The target was a type III secretion protein from Vibrio cholerae.

Target sequence: MKFILNFFLCLLITACANEKTTVIGEFDSRDIANKVLVLLSNYDIEAALTRQKDSYIVSVNEANELNARIILTKYNFYFVDDSLNELLESKFSSLSKLETVKSNLLLSKDIHNKLSALPNVMKVSVIVNGEKNKRVAVMVMSIDELSIENKKNINDFLIGIMSETDTVTVKYFVHRGVNDLLAEKVPFSTP

Starting binder sequence: PEYSYDEIWDAVQNRDAKKLAQIMKDLWGQDLTEEDMEEALKLSKGNLDIFLFVAFQIFEEKENQ

Folding the sequences together gives this model.
Amino acid sequence: MKFILNFFLCLLITACANEKTTVIGEFDSRDIANKVLVLLSNYDIEAALTRQKDSYIVSVNEANELNARIILTKYNFYFVDDSLNELLESKFSSLSKLETVKSNLLLSKDIHNKLSALPNVMKVSVIVNGEKNKRVAVMVMSIDELSIENKKNINDFLIGIMSETDTVTVKYFVHRGVNDLLAEKVPFSTP
Amino acid sequence: PEYSYDEIWDAVQNRDAKKLAQIMKDLWGQDLTEEDMEEALKLSKGNLDIFLFVAFQIFEEKENQ
């Protein structure tokens, strides 16, 4: 009797010791943190969201930490604009067009922020270059295929902020979820 | 040709200059050499958005020469 109780107690202790969590991100926006939770769920990674003062803390089981960090890196949740500014100052500082490049970067950031606010959009990459005839390239990543109307709205927004001599190209990418019983499981890529 | 986001991201992580040159041509119509892709890969340090930014700038500079 006593040995059976001790055996069950040891099993419970072992199970609890394997349930460690770790913080993988701290965000200023609940909407961004919620997008992270949805993204990780599509990779079968369960994450917890807690509020701490003015921040939203996302944590995962320690066993999933590496994969979760790789996913957030892939979808640019760790990207810092300072790294791009440093590249501009070191690589392009001698160019007579540096002010044009900086202006184009500000425009690309504005477009990025506006498109990223859309509920069905997970990640956006925006490149703007050129002077008189600007070229705007946009990559839109969504969890599900965007509707024809949503794609039209995005295209109309981009055309509306460009001049007649500019060109806009948008490429749409879908990350398939695992929430559908018929959905194919998305394998992780690890280095 | 169609590319998934994962294929593009993996090509940058694997520093696959030949595949990236083909991707830039297929998605954006930009004729860039493997040497151009190696330069963009070096400057990007594994960041896809920085890779694309540098690759687009290399193409712009070539078009203006």
């Amino acid at each position: 009797m006593k040995f059976i109780l001790n055996f069950f107690l040891c099993l419970l202790i072992t199970a609890c010791a394997n349930e460690k969590t770790t913080v993988i991100g701290e965000f200023d926006s609940r909407d961004i943190a919620n997008k992270v939770l949805v993204l990780l769920s599509n990779y079968d990674i369960e994450a917890a969201l807690t509020r701490q003062k003015d921040s939203y803390i996302v944590s995962v089981n320690e066993a999933n930490e590496l994969n979760a960090r790789i996913i957030l890196t892939k979808y640019n949740f760790y990207f810092v604009d300072d790294s791009l500014n440093e590249l501009l100052e070191s690589k392009f500082s001698s160019l007579s067009k540096l002010e044009t490049v900086k202006s184009n970067l500000l425009l690309s950031k504005d477009i990025h922020n506006k498109l990223s606010a859309l509920p069905n959009v997970m990640k956006v990459s925006v490149i703007v270059n050129g002077e008189k005839n600007k070229r705007v390239a946009v990559m839109v990543m969504s969890i599900d295929e965007l509707s024809i109307e949503n794609k039209k709205n995005i295209n109309d927004f981009l055309i509306g902020i460009m001049s007649e001599t500019d060109t806009v190209t948008v490429k749409y990418f879908v990350h398939r979820g695992v929430n559908d019983l018929l959905a194919e499981k998305v394998p992780f890529s690890t280095p | 040709p169609e590319y998934s986001y994962d294929e593009i991201w993996d090509a940058v992580q694997n520093r696959d200059a030949k595949k990236l040159a083909q991707i830039m041509k297929d998605l954006w119509g930009q004729d860039l050499t493997e040497e151009d892709m190696e330069e963009a890969l070096k400057l990007s340090k594994g960041n896809l958005d920085i890779f694309l930014f540098v690759a687009f700038q290399i193409f712009e500079e070539k078009e203006n020469q």

All structures and effects on binding described here were computed, and none was tested experimentally.

The binder was first modified by Trp28Phe, and its predicted affinity for the target rose. In the binder's second helix, Trp28 had rested against the target strand residues Ala137, Met139, Thr169 and Lys171. Phenylalanine retained the nonpolar pair, Ala137 and Met139, which suggested that the smaller ring sufficed to cover them. Elsewhere, binder Phe59 met target Arg135 and binder Glu61 formed a salt bridge with target Lys97, so the gain may not have been local. This design became the baseline.

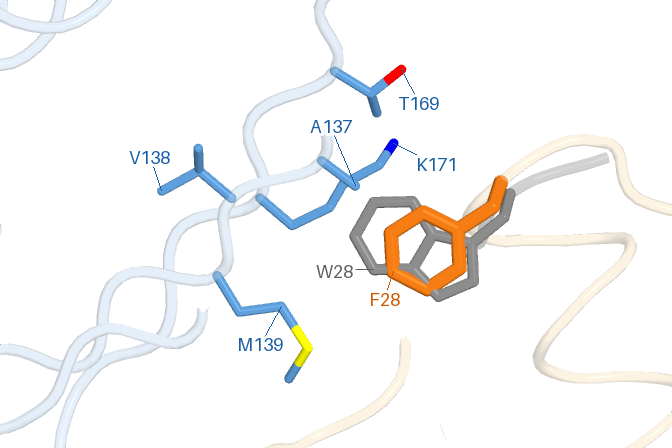
Trp28Phe beside target Ala137, Met139, Thr169 and Lys171, with the old side chain in gray, the new one in orange and target residues in blue. Only one of the repeated predictions is pictured each time, with dashes for its possible hydrogen bonds; the text follows the consensus of the predictions, so the two can differ.

The Glu60Asp substitution seemed to do nothing for predicted binding. Glu60, in the binder's fourth helix, had only grazed target Asn129, Gly130, Glu131 and Arg135. The shorter aspartate formed a salt bridge with Arg135, but exposed charge pairs compete with water and may contribute little. The baseline was kept.

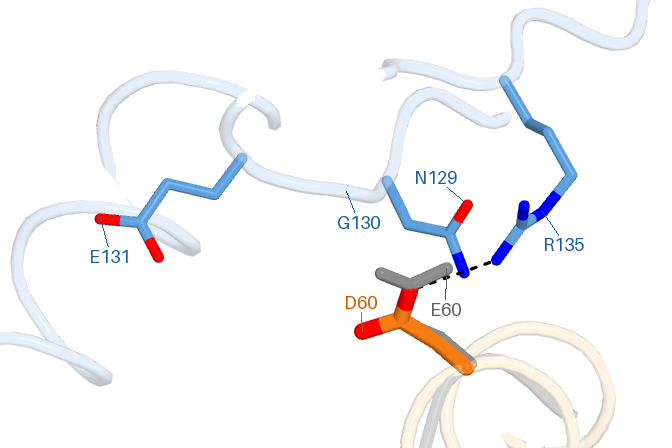
Glu60Asp with target Asn129, Gly130, Glu131 and Arg135.

Combining Leu27Asp, Phe53Leu and Gln57Ser was likely a major setback, as the model no longer placed the binder with confidence. In the baseline, binder Leu27 lay against target Lys171, Gln57 against target Phe92, and Phe53 against a hydrophobic patch formed by target Leu84, Leu88, Val101 and Leu105. Each substitution reduced the surface available for packing, but their effects could not be separated. None was retained.

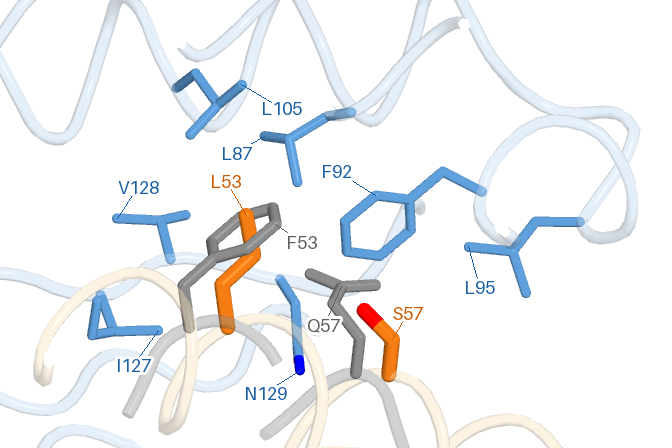
Phe53Leu and Gln57Ser near target Leu87, Phe92, Leu105, Ile127 and Asn129.

With Phe53Met, Glu60Lys and Glu63Ala introduced together, predicted affinity fell sharply. No reliable binding arrangement emerged. Flexible methionine may have filled the hydrophobic patch less well than the ring of Phe53. The design also removed the salt bridge from binder Glu63 to target Arg135 and put a positive charge near that arginine. Any of these could have contributed, and the baseline stood.

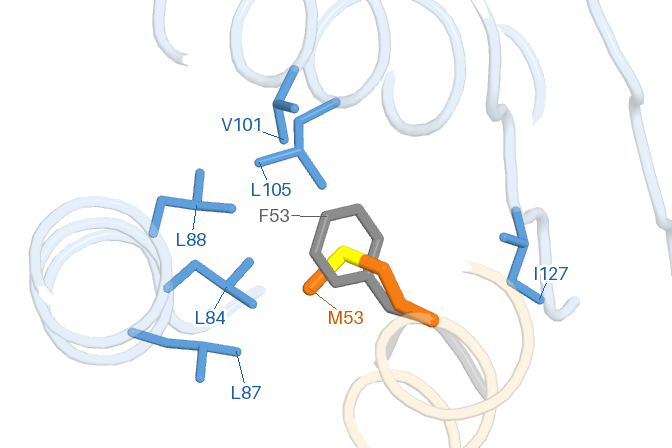
Phe53Met with target Leu84, Leu87, Leu88, Val101, Leu105 and Ile127.

The Glu60Gln substitution appeared to make no difference to modeled binding. The neutral amide brushed target Asn129 and Gly130 and gave up the glutamate's marginal contacts with Glu131 and Arg135. Together with the aspartate result, this suggested that the binder did not depend on a negative charge here. Glu60 was retained.

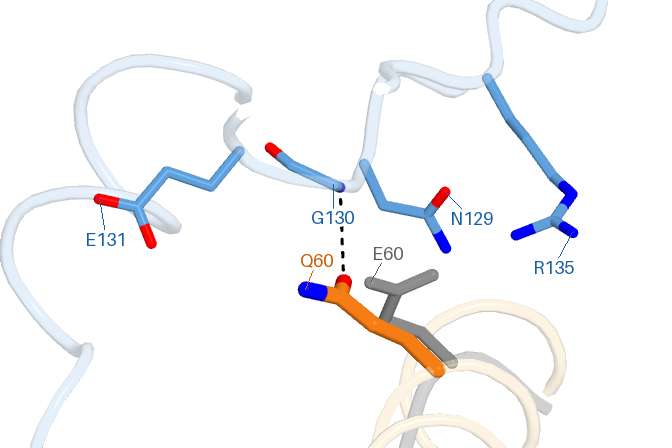
Glu60Gln beside target Asn129, Gly130, Glu131 and Arg135.

Gln30Leu was likely an improvement. Gln30, in a binder loop, had made only glancing contact with target Arg135, and leucine had no consistent target partner in this model. Binder Phe28 gained packing against target Thr169, while the salt bridge between binder Glu61 and target Lys97 disappeared. Leucine may have settled the neighboring binder structure, although the contacts offered no clear explanation. This design became the baseline.

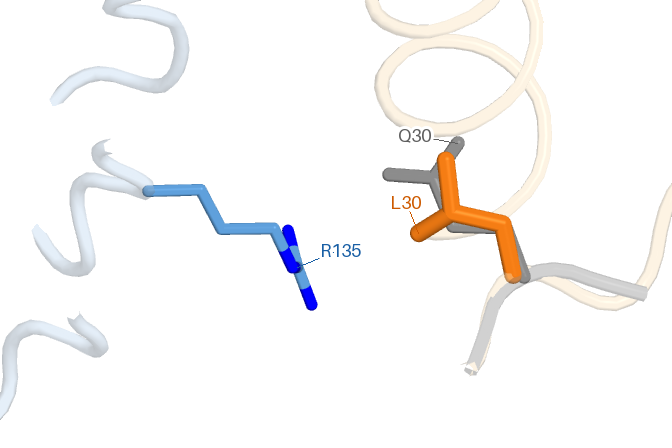
Gln30Leu near target Arg135.

When the binder's first helix was modified by Asp6Gln, predicted affinity held steady. A hydrogen bond to target Lys74 replaced the salt bridge with the same residue. Nearby, binder Tyr5 lost its hydrogen bond to the Lys74 backbone and its packing on target Tyr75. A neutral polar partner for the lysine thus appeared adequate, but the substitution was not adopted.

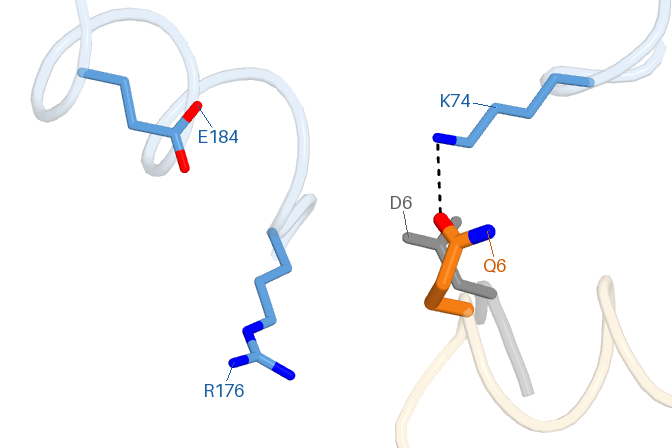
Asp6Gln with target Lys74, Arg176 and Glu184.

The Phe28Trp reversion seemed neither to help nor to hurt predicted binding. Tryptophan kept the contacts with target Ala137, Met139 and Thr169 and also reached Lys171. With Leu30 now in the binder, either aromatic ring appeared acceptable, so the earlier advantage of phenylalanine may have depended on its surroundings. Phe28 stayed in the baseline.

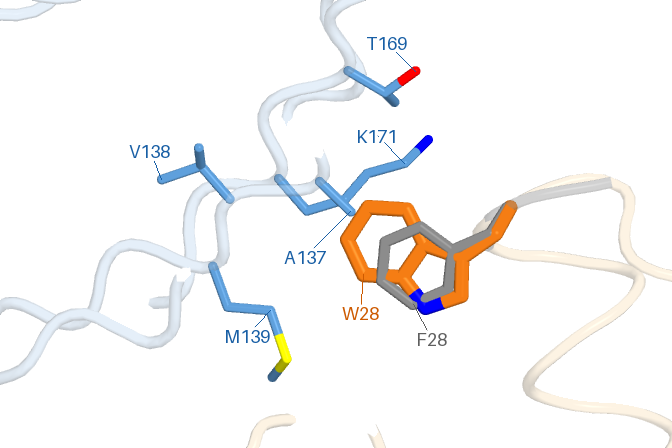
Phe28Trp against target Ala137, Val138, Met139, Thr169 and Lys171.

Glu61Tyr was likely neutral. Glu61, in the binder's fourth helix, had been at the fringe of target Phe92. Tyrosine could in principle have packed against that ring, but it found no stable target contact, and binder Gln57 also lost its contact with Phe92. The position seemed too peripheral to make use of an aromatic side chain, and the baseline was unchanged.

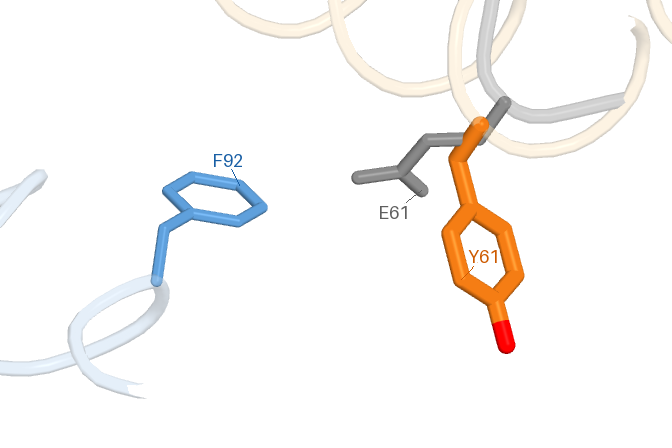
Glu61Tyr near target Phe92.

The binder next received Asp6Gln, Phe56Met and Gln57Glu, and its predicted affinity fell. Met56 preserved the phenylalanine's packing on target Ile127, Asn129 and Ala137 and its backbone hydrogen bond to Asn129, and also reached Arg135. Glu57 stayed against target Phe92 and added a salt bridge with Lys97, while binder Phe53 gained target Ile127. However, Gln6 no longer engaged target Lys74, and binder Tyr5 again lost its hydrogen bond and its Tyr75 contact. Since Asp6Gln alone had been tolerated, the cost may have arisen at position 56 or 57, or from the combination. The design was set aside.

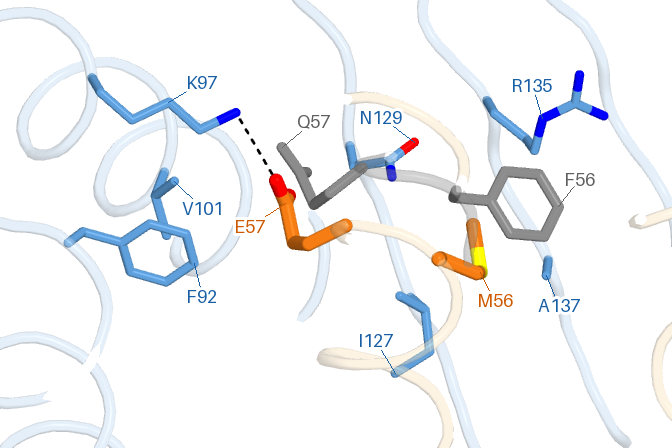
Phe56Met and Gln57Glu with target Phe92, Lys97, Ile127, Asn129, Arg135 and Ala137.

The Asp6Glu, Leu27Gln and Phe53Leu substitutions together seemed to hurt predicted binding severely. The binder's position became too uncertain to assign new contacts. In the baseline, Asp6 paired with target Lys74, Leu27 rested on target Lys171, and Phe53 contacted target Leu84, Leu87, Leu88, Phe92, Val101 and Leu105. As in the other designs lacking Phe53, poorer coverage of that patch was a plausible cause, but the loss of Leu27 could also have mattered. The baseline was kept.

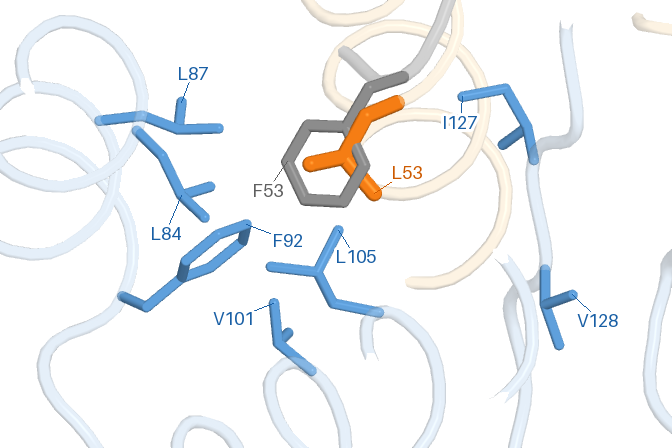
Phe53Leu among target Leu84, Leu87, Phe92, Val101, Leu105 and Ile127.

The combination of Tyr5His, Asp49Pro and Glu60Leu was likely a large setback, and it yielded no dependable model of the complex. Binder Tyr5 had hydrogen-bonded to the target Lys74 backbone and packed against Tyr75, Met141 and Phe173, a surface that the smaller, more polar histidine might cover poorly. Proline could not reproduce Asp49's salt bridge with target Lys123 or its hydrogen bond to Ser125, and might have strained the binder's fourth helix. Glu60 had contacted only target Gly130. No single cause was isolated, and none of the substitutions was kept.

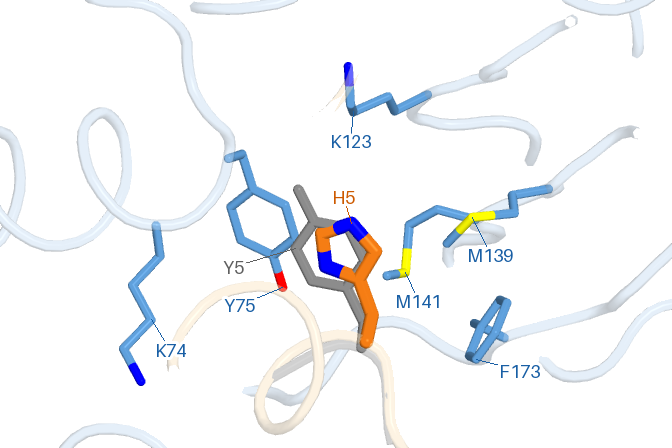
Tyr5His, laid onto the baseline pose, with target Lys74, Tyr75, Met139, Met141 and Phe173.

With Glu63Ala alone, predicted affinity stayed about level. In this baseline, neither glutamate nor alanine at this site near the binder's C-terminus held a lasting target contact, although binder Phe53 lost its contact with target Leu88 in the variant. The earlier salt bridge from Glu63 to target Arg135 therefore seemed dispensable. The baseline remained in place.

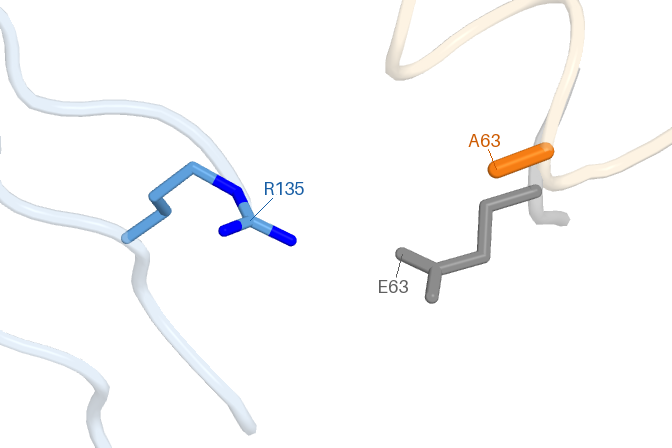
Glu63Ala near target Arg135.

The Glu39Gln substitution appeared to have little effect on modeled binding. Glu39, in the binder's third helix, had formed a salt bridge with target Lys91, and glutamine made no persistent contact in its place. This charge pair, like those at positions 6 and 60, probably added little. Glu39 was retained.

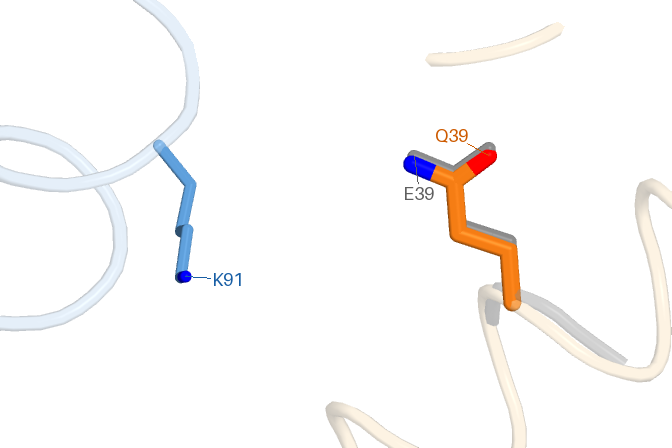
Glu39Gln beside target Lys91.

Together, Ser4Met, Lys45Met and Phe59Tyr were likely a setback. Met4 only skimmed target Phe173 and Val174, position 45 remained without a regular target partner, and Tyr59 grazed target Arg135 much as phenylalanine had. Elsewhere, binder Leu43 gained target Phe92 and binder Ile50 gained target Leu84, while Phe53 lost target Leu105 and Gln57 lost Phe92. This shift in packing may have been unfavorable, but the substituted residues' own contacts did not explain the decline. The design was not carried forward.

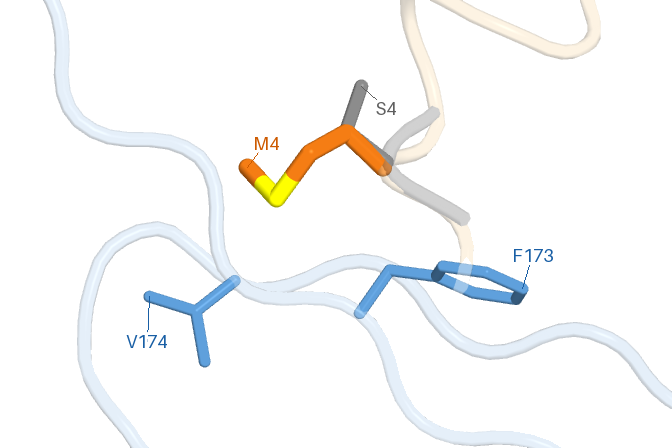
Ser4Met with target Phe173 and Val174.

The binder was then modified by Glu35Lys, Lys42Glu and Asp49Tyr, and its predicted affinity rose. Positions 35 and 42, in the third helix, had no sustained target contact before or after. Tyr49 gave up the aspartate's salt bridge with target Lys123 and hydrogen bond to Ser125. Instead, it packed against target Asn76, Val80, Ser125, Val126 and Ile127 and hydrogen-bonded to the Val126 backbone. Binder Ile50 also gained target Val80, while Phe53 lost target Leu87. The tyrosine offered a plausible explanation, although the two charge reversals were not tested separately. All three substitutions entered the baseline.

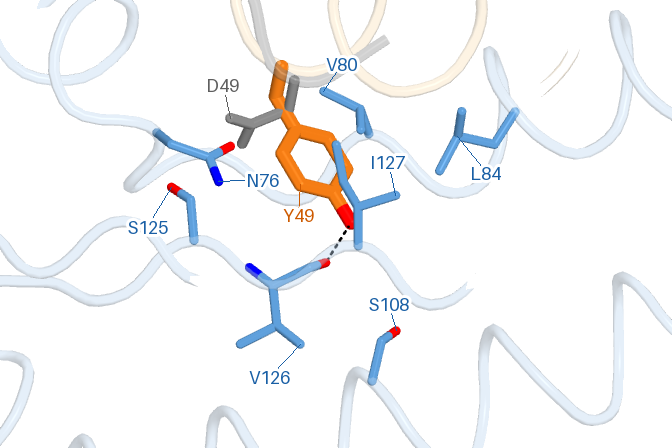
Asp49Tyr with target Asn76, Val80, Ser125, Val126 and Ile127.

The Tyr49Leu substitution seemed to hurt predicted binding greatly. Leucine retained only the contact with target Ile127, losing Asn76, Val80, Ser125 and Val126 along with the backbone hydrogen bond. Hydrophobicity alone was evidently not enough. The site appeared to reward the reach and polar tip of tyrosine, and to accept aspartate, with its own polar partners, more readily than leucine. Tyr49 was kept.

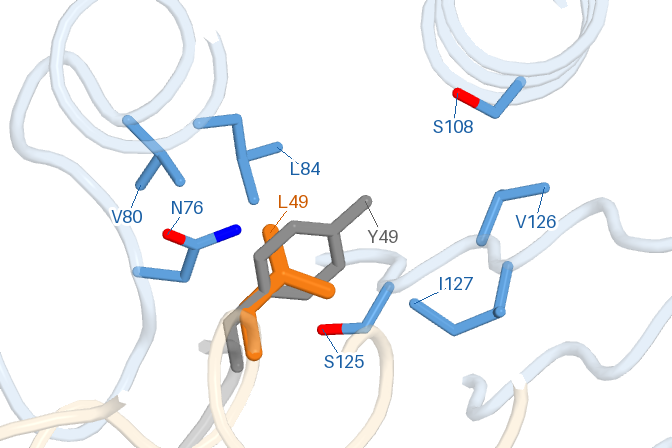
Tyr49Leu with target Asn76, Val80, Ser125, Val126 and Ile127.

The best design overall carried Trp28Phe, Gln30Leu, Glu35Lys, Lys42Glu and Asp49Tyr. It was predicted to bind far better than the starting design, and its interface was modeled with confidence.

Final binder sequence: PEYSYDEIWDAVQNRDAKKLAQIMKDLFGLDLTEKDMEEALELSKGNLYIFLFVAFQIFEEKENQ

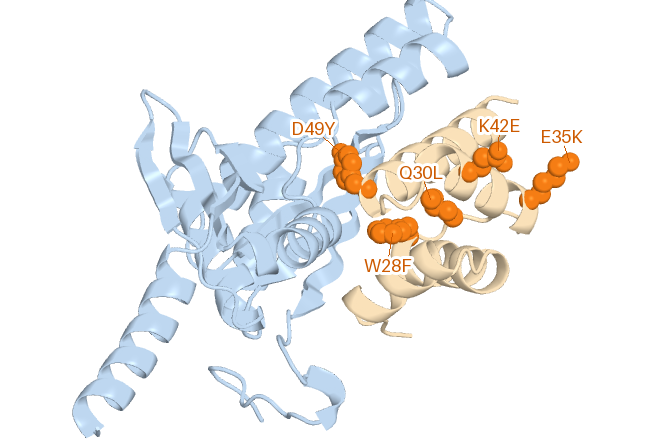
The final complex, with the target in pale blue, the binder in pale orange and side chains that differ from the start as orange spheres.

For this target, the predictions favored an interface carried largely by aromatic side chains. The clearest preference was for tyrosine at binder position 49, packed between target Val80 and the Ser125 to Ile127 strand and hydrogen-bonded to its backbone. Position 28 accepted phenylalanine or tryptophan over target Ala137 and Met139, and leucine was favored at loop position 30, which lay against target Arg135 in the final model. The predictions also favored keeping binder Phe53 on target Leu84, Leu88, Val101 and Leu105, Phe56 on target Ile127 and Ala137, Tyr5 on target Tyr75, Met141 and Phe173, and Leu27 on target Lys171, although these four were only replaced in combination with other substitutions.

Binder positions 6, 39, 60, 61 and 63 each tolerated the loss of their charge, and added salt bridges were no guide to a predicted gain. The predictions argued against leucine at position 49 and, less directly, against proline there or smaller, more flexible or more polar replacements for the main packing residues.